# Designing a minibinder against nuclear transport factor 2

## The starting design and how it sits

The target is nuclear transport factor 2 (NTF2) from Acytosteliaceae, a small protein best known for carrying Ran into the nucleus. The chain used here may be one domain of it.

Target sequence: MSADQISRQFLEHYYNTFDADRKALAPLYTPQSVLTWEGKAIQGKDNIINHVSSLPFQNVKRRLNTLDYQPTSNGLMIMATGDLSIDGGNPMKFTHIFHLVNNAGAFNLMNEFLRLNLE

The binder is a minibinder, a small helical protein.

Starting design: PSREEVRLMRALFAEALATVRRKKGPGAPITYPDVMREYKRMKKAGEAPVDLSDNEVDDLMEQFLMSQ

Modelled complex:
């Protein structure tokens, strides 16, 4: 698969899984994975899953505006931008960054950033 | 709103969220309307430190919840 195909399929899987059951994201992460969520760095699969599962909102609606990707020495860097709203609130601009690392033919999500672009 | 106004409102939103968590119990799902409803009760009780527009409160609440 091309980098474009990998990036698009990953985002579809990630967001569909997030929206259906956030705990089902667990297989993507490792004990070494880091999620920085709005400036708060969270390390490790269990901590990351606990964080996203405990956020004080349930329904997220997104519109993706741009998608960029770059192959890295051991994987793929993906950057998505768009709008999101929580529980029927107003849309907010966001940036979501993923670093996928190829481990024996499977991708792990090793580094991730979610940032609201509030200026 | 000014930076100080934002700080004061975020402190009030944090109190509102903490109250909702206590009322619902551990592990209960929390939504934006839950926390907004509690904020409005606190505002009626005279606990709102500033008088922001409805749109400003909505935006700040959403930003606050995302950062938790």
């Amino acid at each position: 698969m091309s980098a474009d195909q990998i990036s698009r399929q990953f985002l579809e899987h990630y967001y569909n899984t997030f929206d259906a059951d956030r705990k089902a994201l667990a297989p993507l992460y490792t004990p070494q994975s880091v999620l920085t969520w709005e400036g708060k760095a969270i390390q490790g699969k269990d901590n990351i899953i606990n964080h996203v599962s405990s956020l004080p909102f349930q329904n997220v609606k997104r519109r993706l505006n741009t998608l960029d990707y770059q192959p890295t020495s051991n994987g793929l860097m993906i950057m998505a931008t768009g709008d999101l709203s929580i529980d029927g609130g107003n849309p907010m601009k966001f940036t979501h960054i993923f670093h996928l690392v190829n481990n024996a033919g499977a991708f792990n999500l090793m580094n991730e950033f979610l940032r609201l672009n509030l200026e | 709103p000014s930076r100080e106004e934002v700080r004061l409102m975020r402190a009030l939103f944090a109190e509102a969220l903490a109250t909702v968590r206590r009322k619902k119990g551990p592990g209960a799902p929390i939504t934006y309307p839950d926390v907004m409803r509690e904020y409005k009760r606190m505002k009626k009780a005279g606990e709102a430190p500033v008088d922001l527009s409805d749109n400003e409160v909505d935006d700040l609440m959403e930003q606050f919840l995302m950062s938790q």

Everything below is computed, not measured: the structures are predictions, and each verdict on binding is drawn from how the predicted interface rates.

The starting design touches the target with three helices and the loop between the first two. On helix 1, binder Leu17 rests against target Pro56. In the loop, Pro29 sits against Gln58, Ile30 covers Pro56 while its backbone hydrogen-bonds to Phe57 and Gln58, and Thr31 lies against Asp87. Tyr32 opens helix 2, also beside Asp87.

Helix 3 makes the broadest contact. Asp59 and Glu62 hydrogen-bond around Asn90, Leu65 covers Pro56 and Ile86, and Met66 fills a nonpolar patch of Trp37, Phe57, Leu84, Ile86 and Leu116. Gln63 lies against Leu118, and Gln68, at the chain's end, against Pro56.

Each trial edits the current lead, the best design so far. At the outset that is the starting design.

## Trial 1: Leu17Arg

This edit replaces a nonpolar helix 1 residue with a long, charged one. It is predicted to impair binding severely, so the current lead stays. Leu17 rests against target Pro56; for Arg17 the model finds no reliable placement. A likely reason is that a positive charge gains little beside a nonpolar proline.

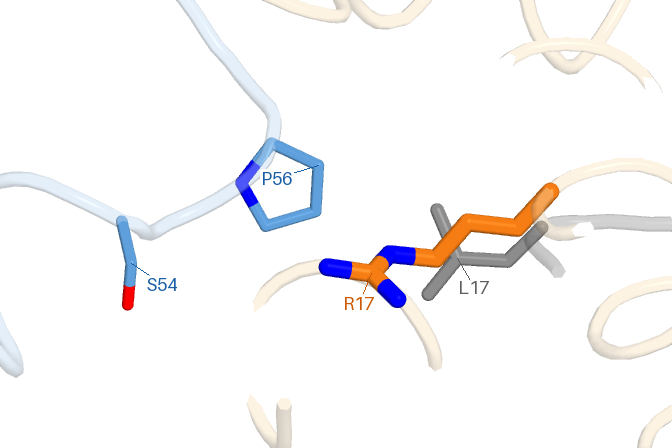
Leu17Arg near target Ser54 and Pro56, with the old side chain in gray, the new one in orange and target residues in blue. Only one of the repeated predictions is pictured each time, with dashes for its possible hydrogen bonds; a bond that most other predictions lack is treated as absent in the text.

## Trial 2: Gln68Phe

Here the binder's final residue changes from a polar side chain to a large aromatic one. The variant underperforms in silico by a wide margin, and the current lead is unchanged. Gln68 lies against target Pro56, whereas Phe68 has no dependable position. An aromatic ring might seem a fair match for proline, so the contacts alone do not explain the result.

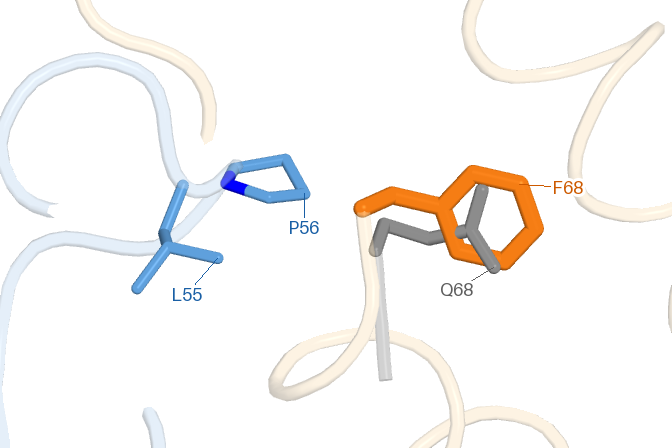
Gln68Phe near target Leu55 and Pro56.

## Trial 3: Pro33Asn, Asp59Gln and Leu65Ala

Three edits arrive together, one on helix 2 and two on helix 3. The combination is expected to be a far weaker binder, and none of it is kept. Asn33 only grazes target Asp87, as Pro33 does. Gln59 loses the hydrogen bond that Asp59 makes to Asn90, and Ala65 keeps only glancing contact where Leu65 covers Pro56 and Ile86. Arg21 gains a hydrogen bond to the backbone of Ser54, but this does not rescue the design. The smaller Ala65 probably leaves nonpolar surface uncovered, though the trial cannot divide the blame.

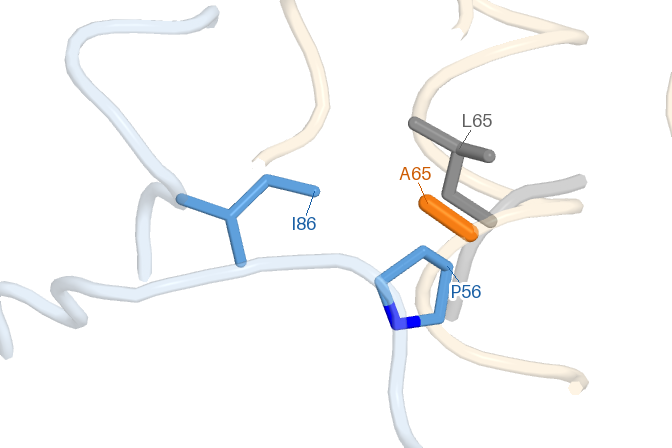
Leu65Ala near target Pro56 and Ile86.

## Trial 4: Ile30Val, Pro33Gln and Gln63Arg

This trial trims a loop side chain, puts a polar residue on helix 2 and adds a positive charge on helix 3. Together the edits are predicted to improve binding, and the triple variant becomes the current lead. Val30 keeps every contact of Ile30, including the backbone hydrogen bonds to target Phe57 and Gln58. Gln33 gains a side-chain hydrogen bond to the backbone of Asp87, which proline's side chain cannot make. Arg63 still lies against Leu118, and the unedited Arg21 now hydrogen-bonds to the backbone of Ser54. The new polar contacts may help, but no single edit can claim the gain.

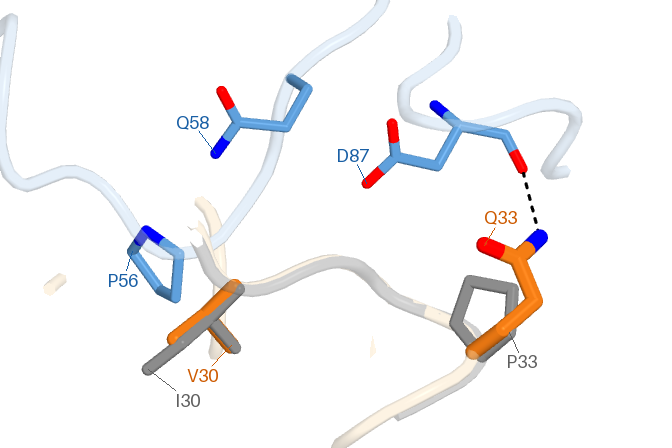
Ile30Val and Pro33Gln near target Pro56, Gln58 and Asp87.

## Trial 5: Leu65Asn

On helix 3, a nonpolar side chain gives way to a polar one of similar size. The model rates the variant a much weaker binder, so the current lead stands. Leu65 covers target Pro56 and Ile86, but Asn65 is not placed with any confidence. The likely problem is polarity: an amide is a poor substitute for leucine against nonpolar neighbors.

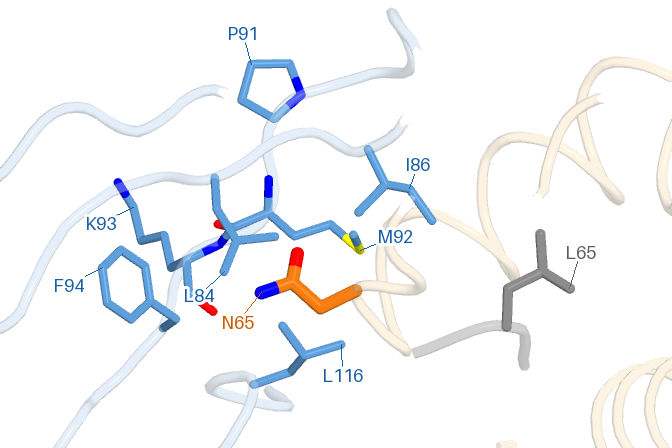
Leu65Asn, laid onto the earlier design's pose, near target Leu84, Ile86, Pro91, Met92, Lys93, Phe94 and Leu116.

## Trial 6: Asp59His

The edit swaps a negatively charged residue on helix 3 for an aromatic, polar one. It outperforms the current lead in silico and takes its place. In the previous lead, Asp59 only brushes target Asn90; His59 makes similarly light contact with Leu118. Nearby, Glu62 gains a side-chain hydrogen bond to Asn90. Removing a negative charge close to Glu62 may ease that contact, although His59 itself touches little.

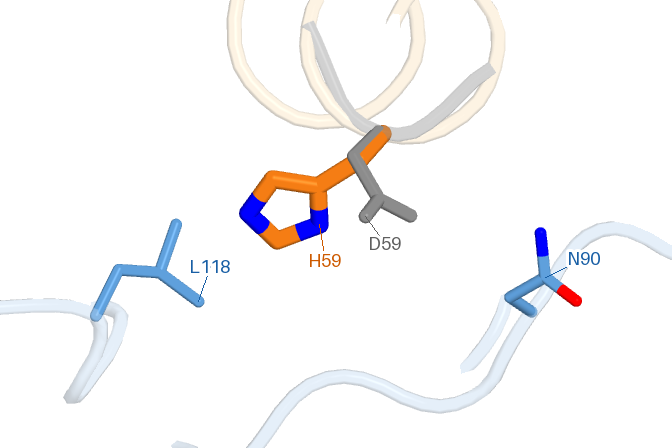
Asp59His near target Asn90 and Leu118.

## Trial 7: Gln68Thr

The final residue is edited again, this time to a shorter polar side chain. Binding is predicted to suffer badly, and the edit is dropped. Gln68 sits firmly against target Pro56, while Thr68 makes only slight contact with His51, Leu55 and Pro56. Threonine's shorter reach plausibly accounts for the looser fit.

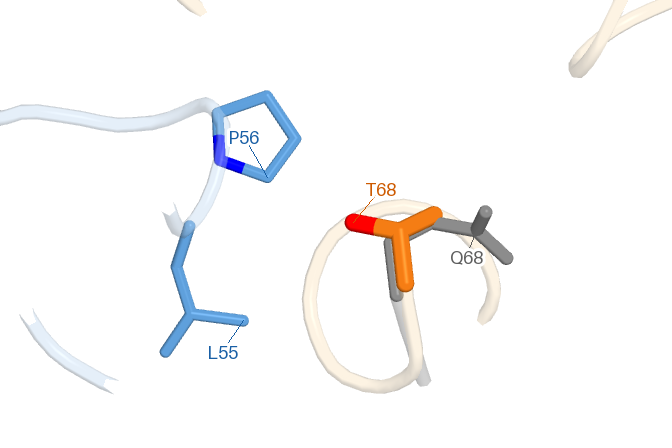
Gln68Thr near target Leu55 and Pro56.

## Trial 8: Glu62Asp, Arg63Lys and Gln68Ala

All three edits fall at the binder's C-terminal end: two preserve charge while changing the side chain, and the third removes a polar group. The set is expected to bind far more weakly, leaving the current lead in place. Glu62 lies against target Gly89, Asn90 and Met92 and hydrogen-bonds to both the side chain and backbone of Asn90. Arg63 covers Leu118, and Gln68 covers Pro56. None of the replacements has a trustworthy position in the model. All three side chains are shorter, which may cost reach, but the edits cannot be separated here.

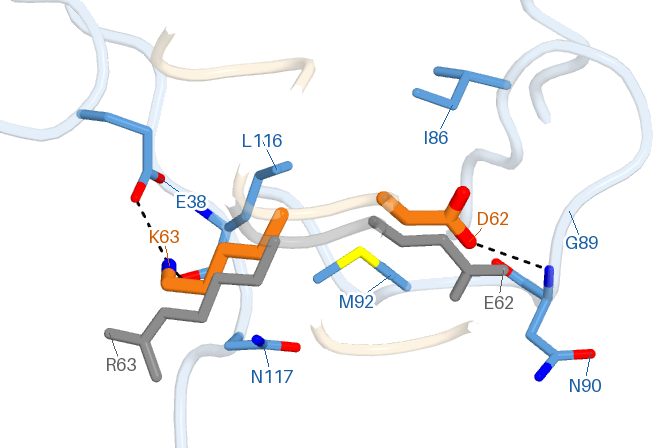
Glu62Asp and Arg63Lys near target Glu38, Ile86, Gly89, Asn90, Met92, Leu116 and Asn117.

## Trial 9: Tyr32Leu

At the start of helix 2, an aromatic residue with a hydroxyl becomes a smaller, wholly nonpolar one. The variant is expected to be a stronger binder and becomes the current lead. Leu32 keeps what Tyr32 has: contact with target Asp87 and a hydrogen bond to it from the binder's own backbone. That bond does not depend on the tyrosine side chain, which helps explain why the edit is tolerated. The listed contacts do not show why it is better.

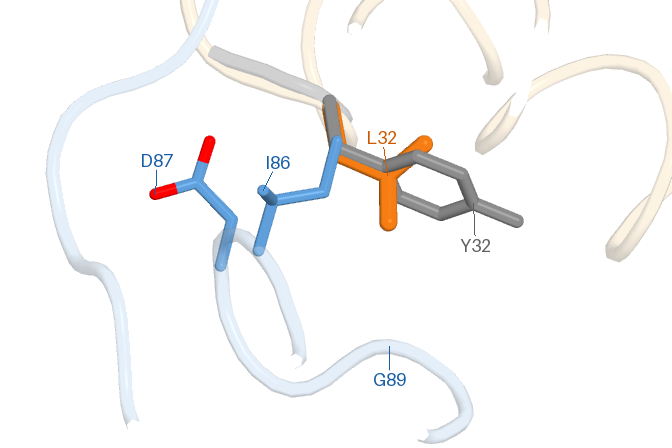
Tyr32Leu near target Ile86, Asp87 and Gly89.

## Trial 10: Val30Gln, Glu62His and Met66Phe

One loop edit joins two on helix 3. As a group they underperform in silico by a large margin, and the current lead holds. Gln30 retains all of Val30's contacts. His62 still touches target Gly89 and Met92 but loses Asn90 and both hydrogen bonds to it. Phe66 keeps its backbone hydrogen bond to Trp37 and gains Glu38 and Leu114, yet gives up Ile86. Arg63 and Ser67 also pick up contacts, so the count of neighbors is not the issue. The lost polar contacts at Asn90 are a plausible cause, but not an isolated one.

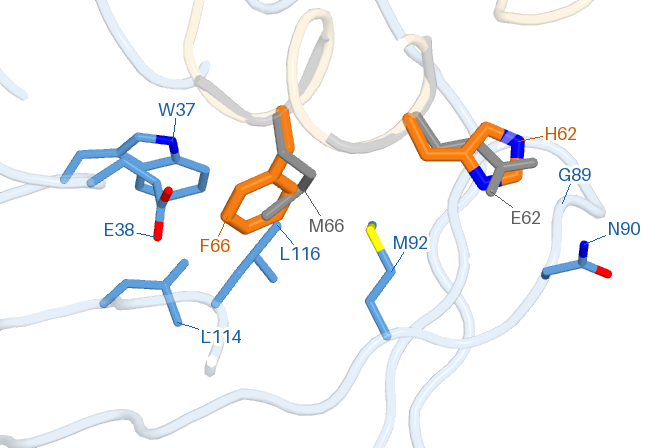
Met66Phe and Glu62His near target Trp37, Glu38, Gly89, Asn90, Met92, Leu114 and Leu116.

## Trial 11: Glu62Asp

This helix 3 edit, seen earlier in company, is now tested alone. It keeps the negative charge and shortens the side chain. Even so, it is predicted to impair binding heavily, and the current lead remains. Glu62 reaches target Gly89, Asn90 and Met92, with hydrogen bonds to Asn90; Asp62 finds no settled position. Since the charge is the same, the lost length is the likely fault.

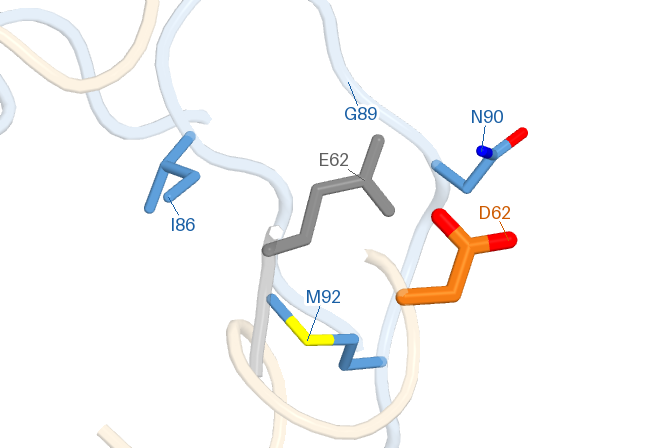
Glu62Asp, laid onto the earlier design's pose, near target Ile86, Gly89, Asn90 and Met92.

## Trial 12: Arg63Ile

On helix 3, a long charged side chain is exchanged for a compact nonpolar one. The result is a much weaker predicted binder, and the edit is not adopted. Ile63 still rests against target Leu118, as Arg63 does. Next door, Met66 trades Ile86 for Leu114, and Ser67 gains a hydrogen bond to Glu38. Losing arginine's charge may matter, but these contacts do not account for so large a drop.

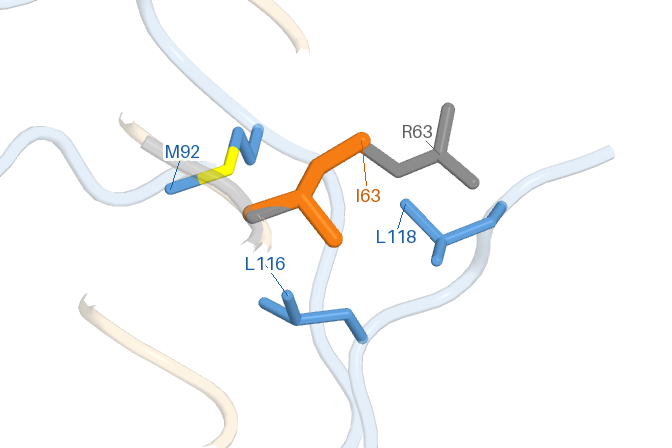
Arg63Ile near target Met92, Leu116 and Leu118.

## Trial 13: Arg63Glu, Leu65Phe and Met66Trp

Three helix 3 edits reverse one charge and install two bulky aromatics. The combination underperforms in silico, again by a wide margin, so the current lead is retained. Glu63 stays against target Leu118, and Phe65 adds Phe57 to Leu65's neighbors. Trp66 keeps all of Met66's contacts and adds Glu38, with a hydrogen bond, and Leu114. Meanwhile, Val30 loses its contact with Pro56 and its backbone hydrogen bond with Phe57. The added bulk may disturb the loop, though the charge reversal could also contribute.

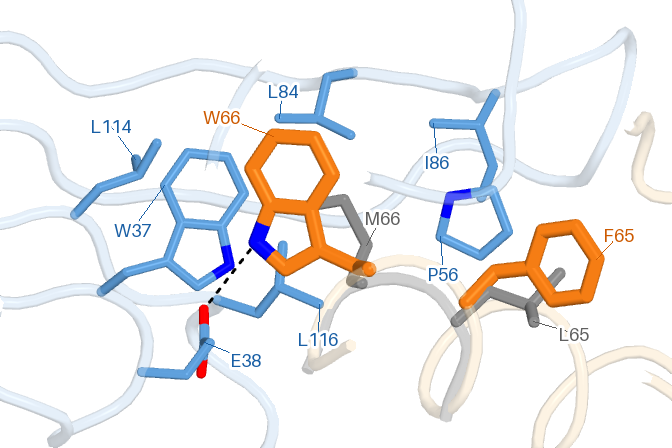
Met66Trp and Leu65Phe near target Trp37, Glu38, Pro56, Leu84, Ile86, Leu114 and Leu116.

## Trial 14: Arg21Gln, Gln33Tyr and Asp58Ala

This set places one edit on each helix. It is predicted to be a plainly weaker binder, and the current lead stays. Arg21 and Gln33 each hydrogen-bond through the side chain to target backbone, at Ser54 and Asp87 respectively; Gln21 and Tyr33 hold no steady contact. Ala58 brushes Asn90 just as Asp58 does. The two missing hydrogen bonds offer a reasonable explanation, without showing which matters more.

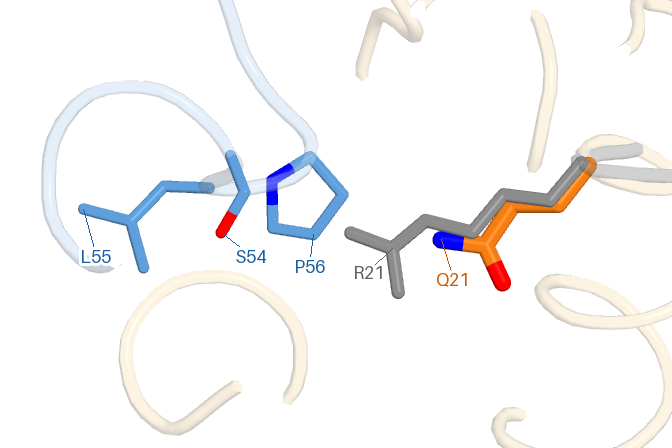
Arg21Gln near target Ser54, Leu55 and Pro56.

## Trial 15: Leu17Thr

Helix 1 is edited at Leu17 once more, now to a smaller, partly polar residue. Binding is predicted to be clearly impaired, and the edit is set aside. Thr17 still lies against target Pro56. With less nonpolar surface than leucine, it probably covers the proline less well.

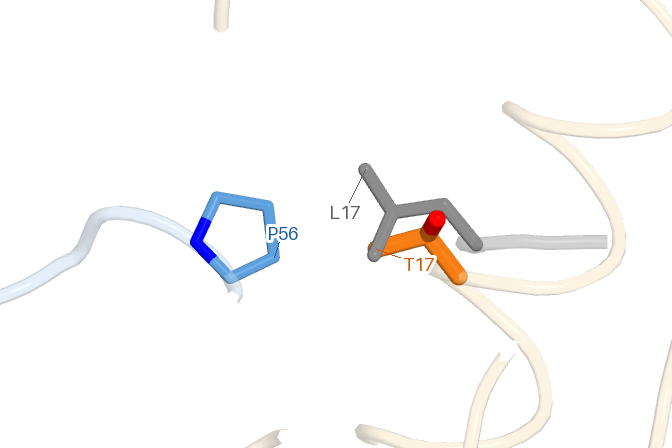
Leu17Thr near target Pro56.

## Trial 16: Arg21Met

A long, charged helix 1 side chain becomes a long, uncharged and nonpolar one. The variant is expected to be a far weaker binder, so the current lead keeps its arginine. Arg21 hydrogen-bonds to the backbone of target Ser54, while Met21 has no convincing placement. Methionine retains much of the length but cannot supply that hydrogen bond, a likely reason for the loss.

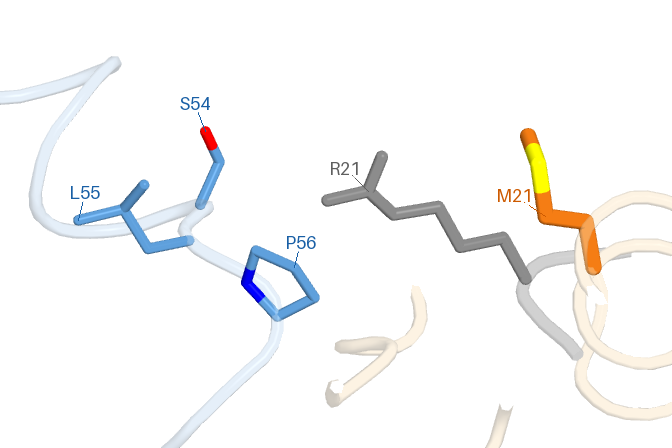
Arg21Met, laid onto the earlier design's pose, near target Ser54, Leu55 and Pro56.

## Trial 17: Asp58Ser

On helix 3, a charged residue is replaced by a small, neutral, polar one. Predicted binding is essentially unchanged, and the current lead is kept. Both Asp58 and Ser58 merely skim target Asn90, so a small effect is unsurprising.

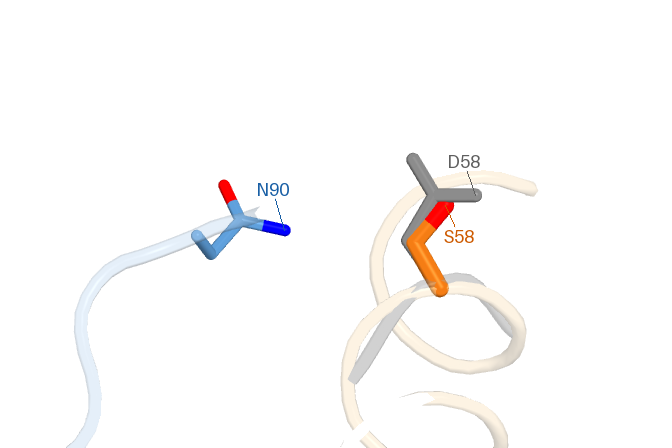
Asp58Ser near target Asn90.

## The best design

The best design is the lead set in Trial 9. It carries Ile30Val, Tyr32Leu, Pro33Gln, Asp59His and Gln63Arg, and is predicted to bind far more strongly than the starting design.

Final design: PSREEVRLMRALFAEALATVRRKKGPGAPVTLQDVMREYKRMKKAGEAPVDLSDNEVDHLMERFLMSQ

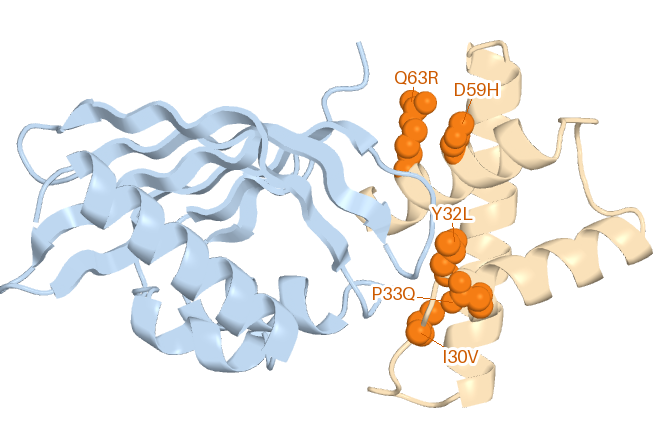
The whole final complex, with the target in pale blue, the binder in pale orange and the side chains that differ from the start as orange spheres.

## What this target wants from a binder

The predictions favor a nonpolar side chain at position 17, against target Pro56: threonine is worse and arginine much worse. Position 65, facing Pro56 and Ile86, also favors leucine. Asparagine alone is predicted to be harmful there, while alanine and phenylalanine appear only in losing combinations.

Position 62 favors glutamate, with both the charge and the length to reach Asn90. Aspartate fails by itself in the model; histidine fails in company. Position 21 favors arginine, which hydrogen-bonds to the backbone of Ser54. Methionine is not predicted to replace it, and glutamine loses the contact in a weaker-scoring combination.

Met66 suits the patch around Trp37, Ile86 and Leu116. Phenylalanine and tryptophan there belong to losing sets, so the case against them is suggestive only. Arginine at position 63 is favored over isoleucine, for reasons the contacts leave unclear. At position 68, glutamine is favored over phenylalanine and threonine, so neither bulk nor a shorter polar group serves.

The loop at position 30 holds Phe57 and Gln58 through its backbone, and those bonds appear with isoleucine, valine and glutamine alike. Near Asp87, leucine at position 32 is favored, and glutamine at 33 is promising but never tested alone. Histidine is favored at 59, while position 58 seems to matter little.

Overall, the predictions favor matching nonpolar side chains to the Pro56 and Ile86 surface, and keeping long polar ones where they reach Ser54 and Asn90. They advise against shortening those polar side chains, placing polar groups against the nonpolar surface, or assuming that more contacts mean a better predicted binder.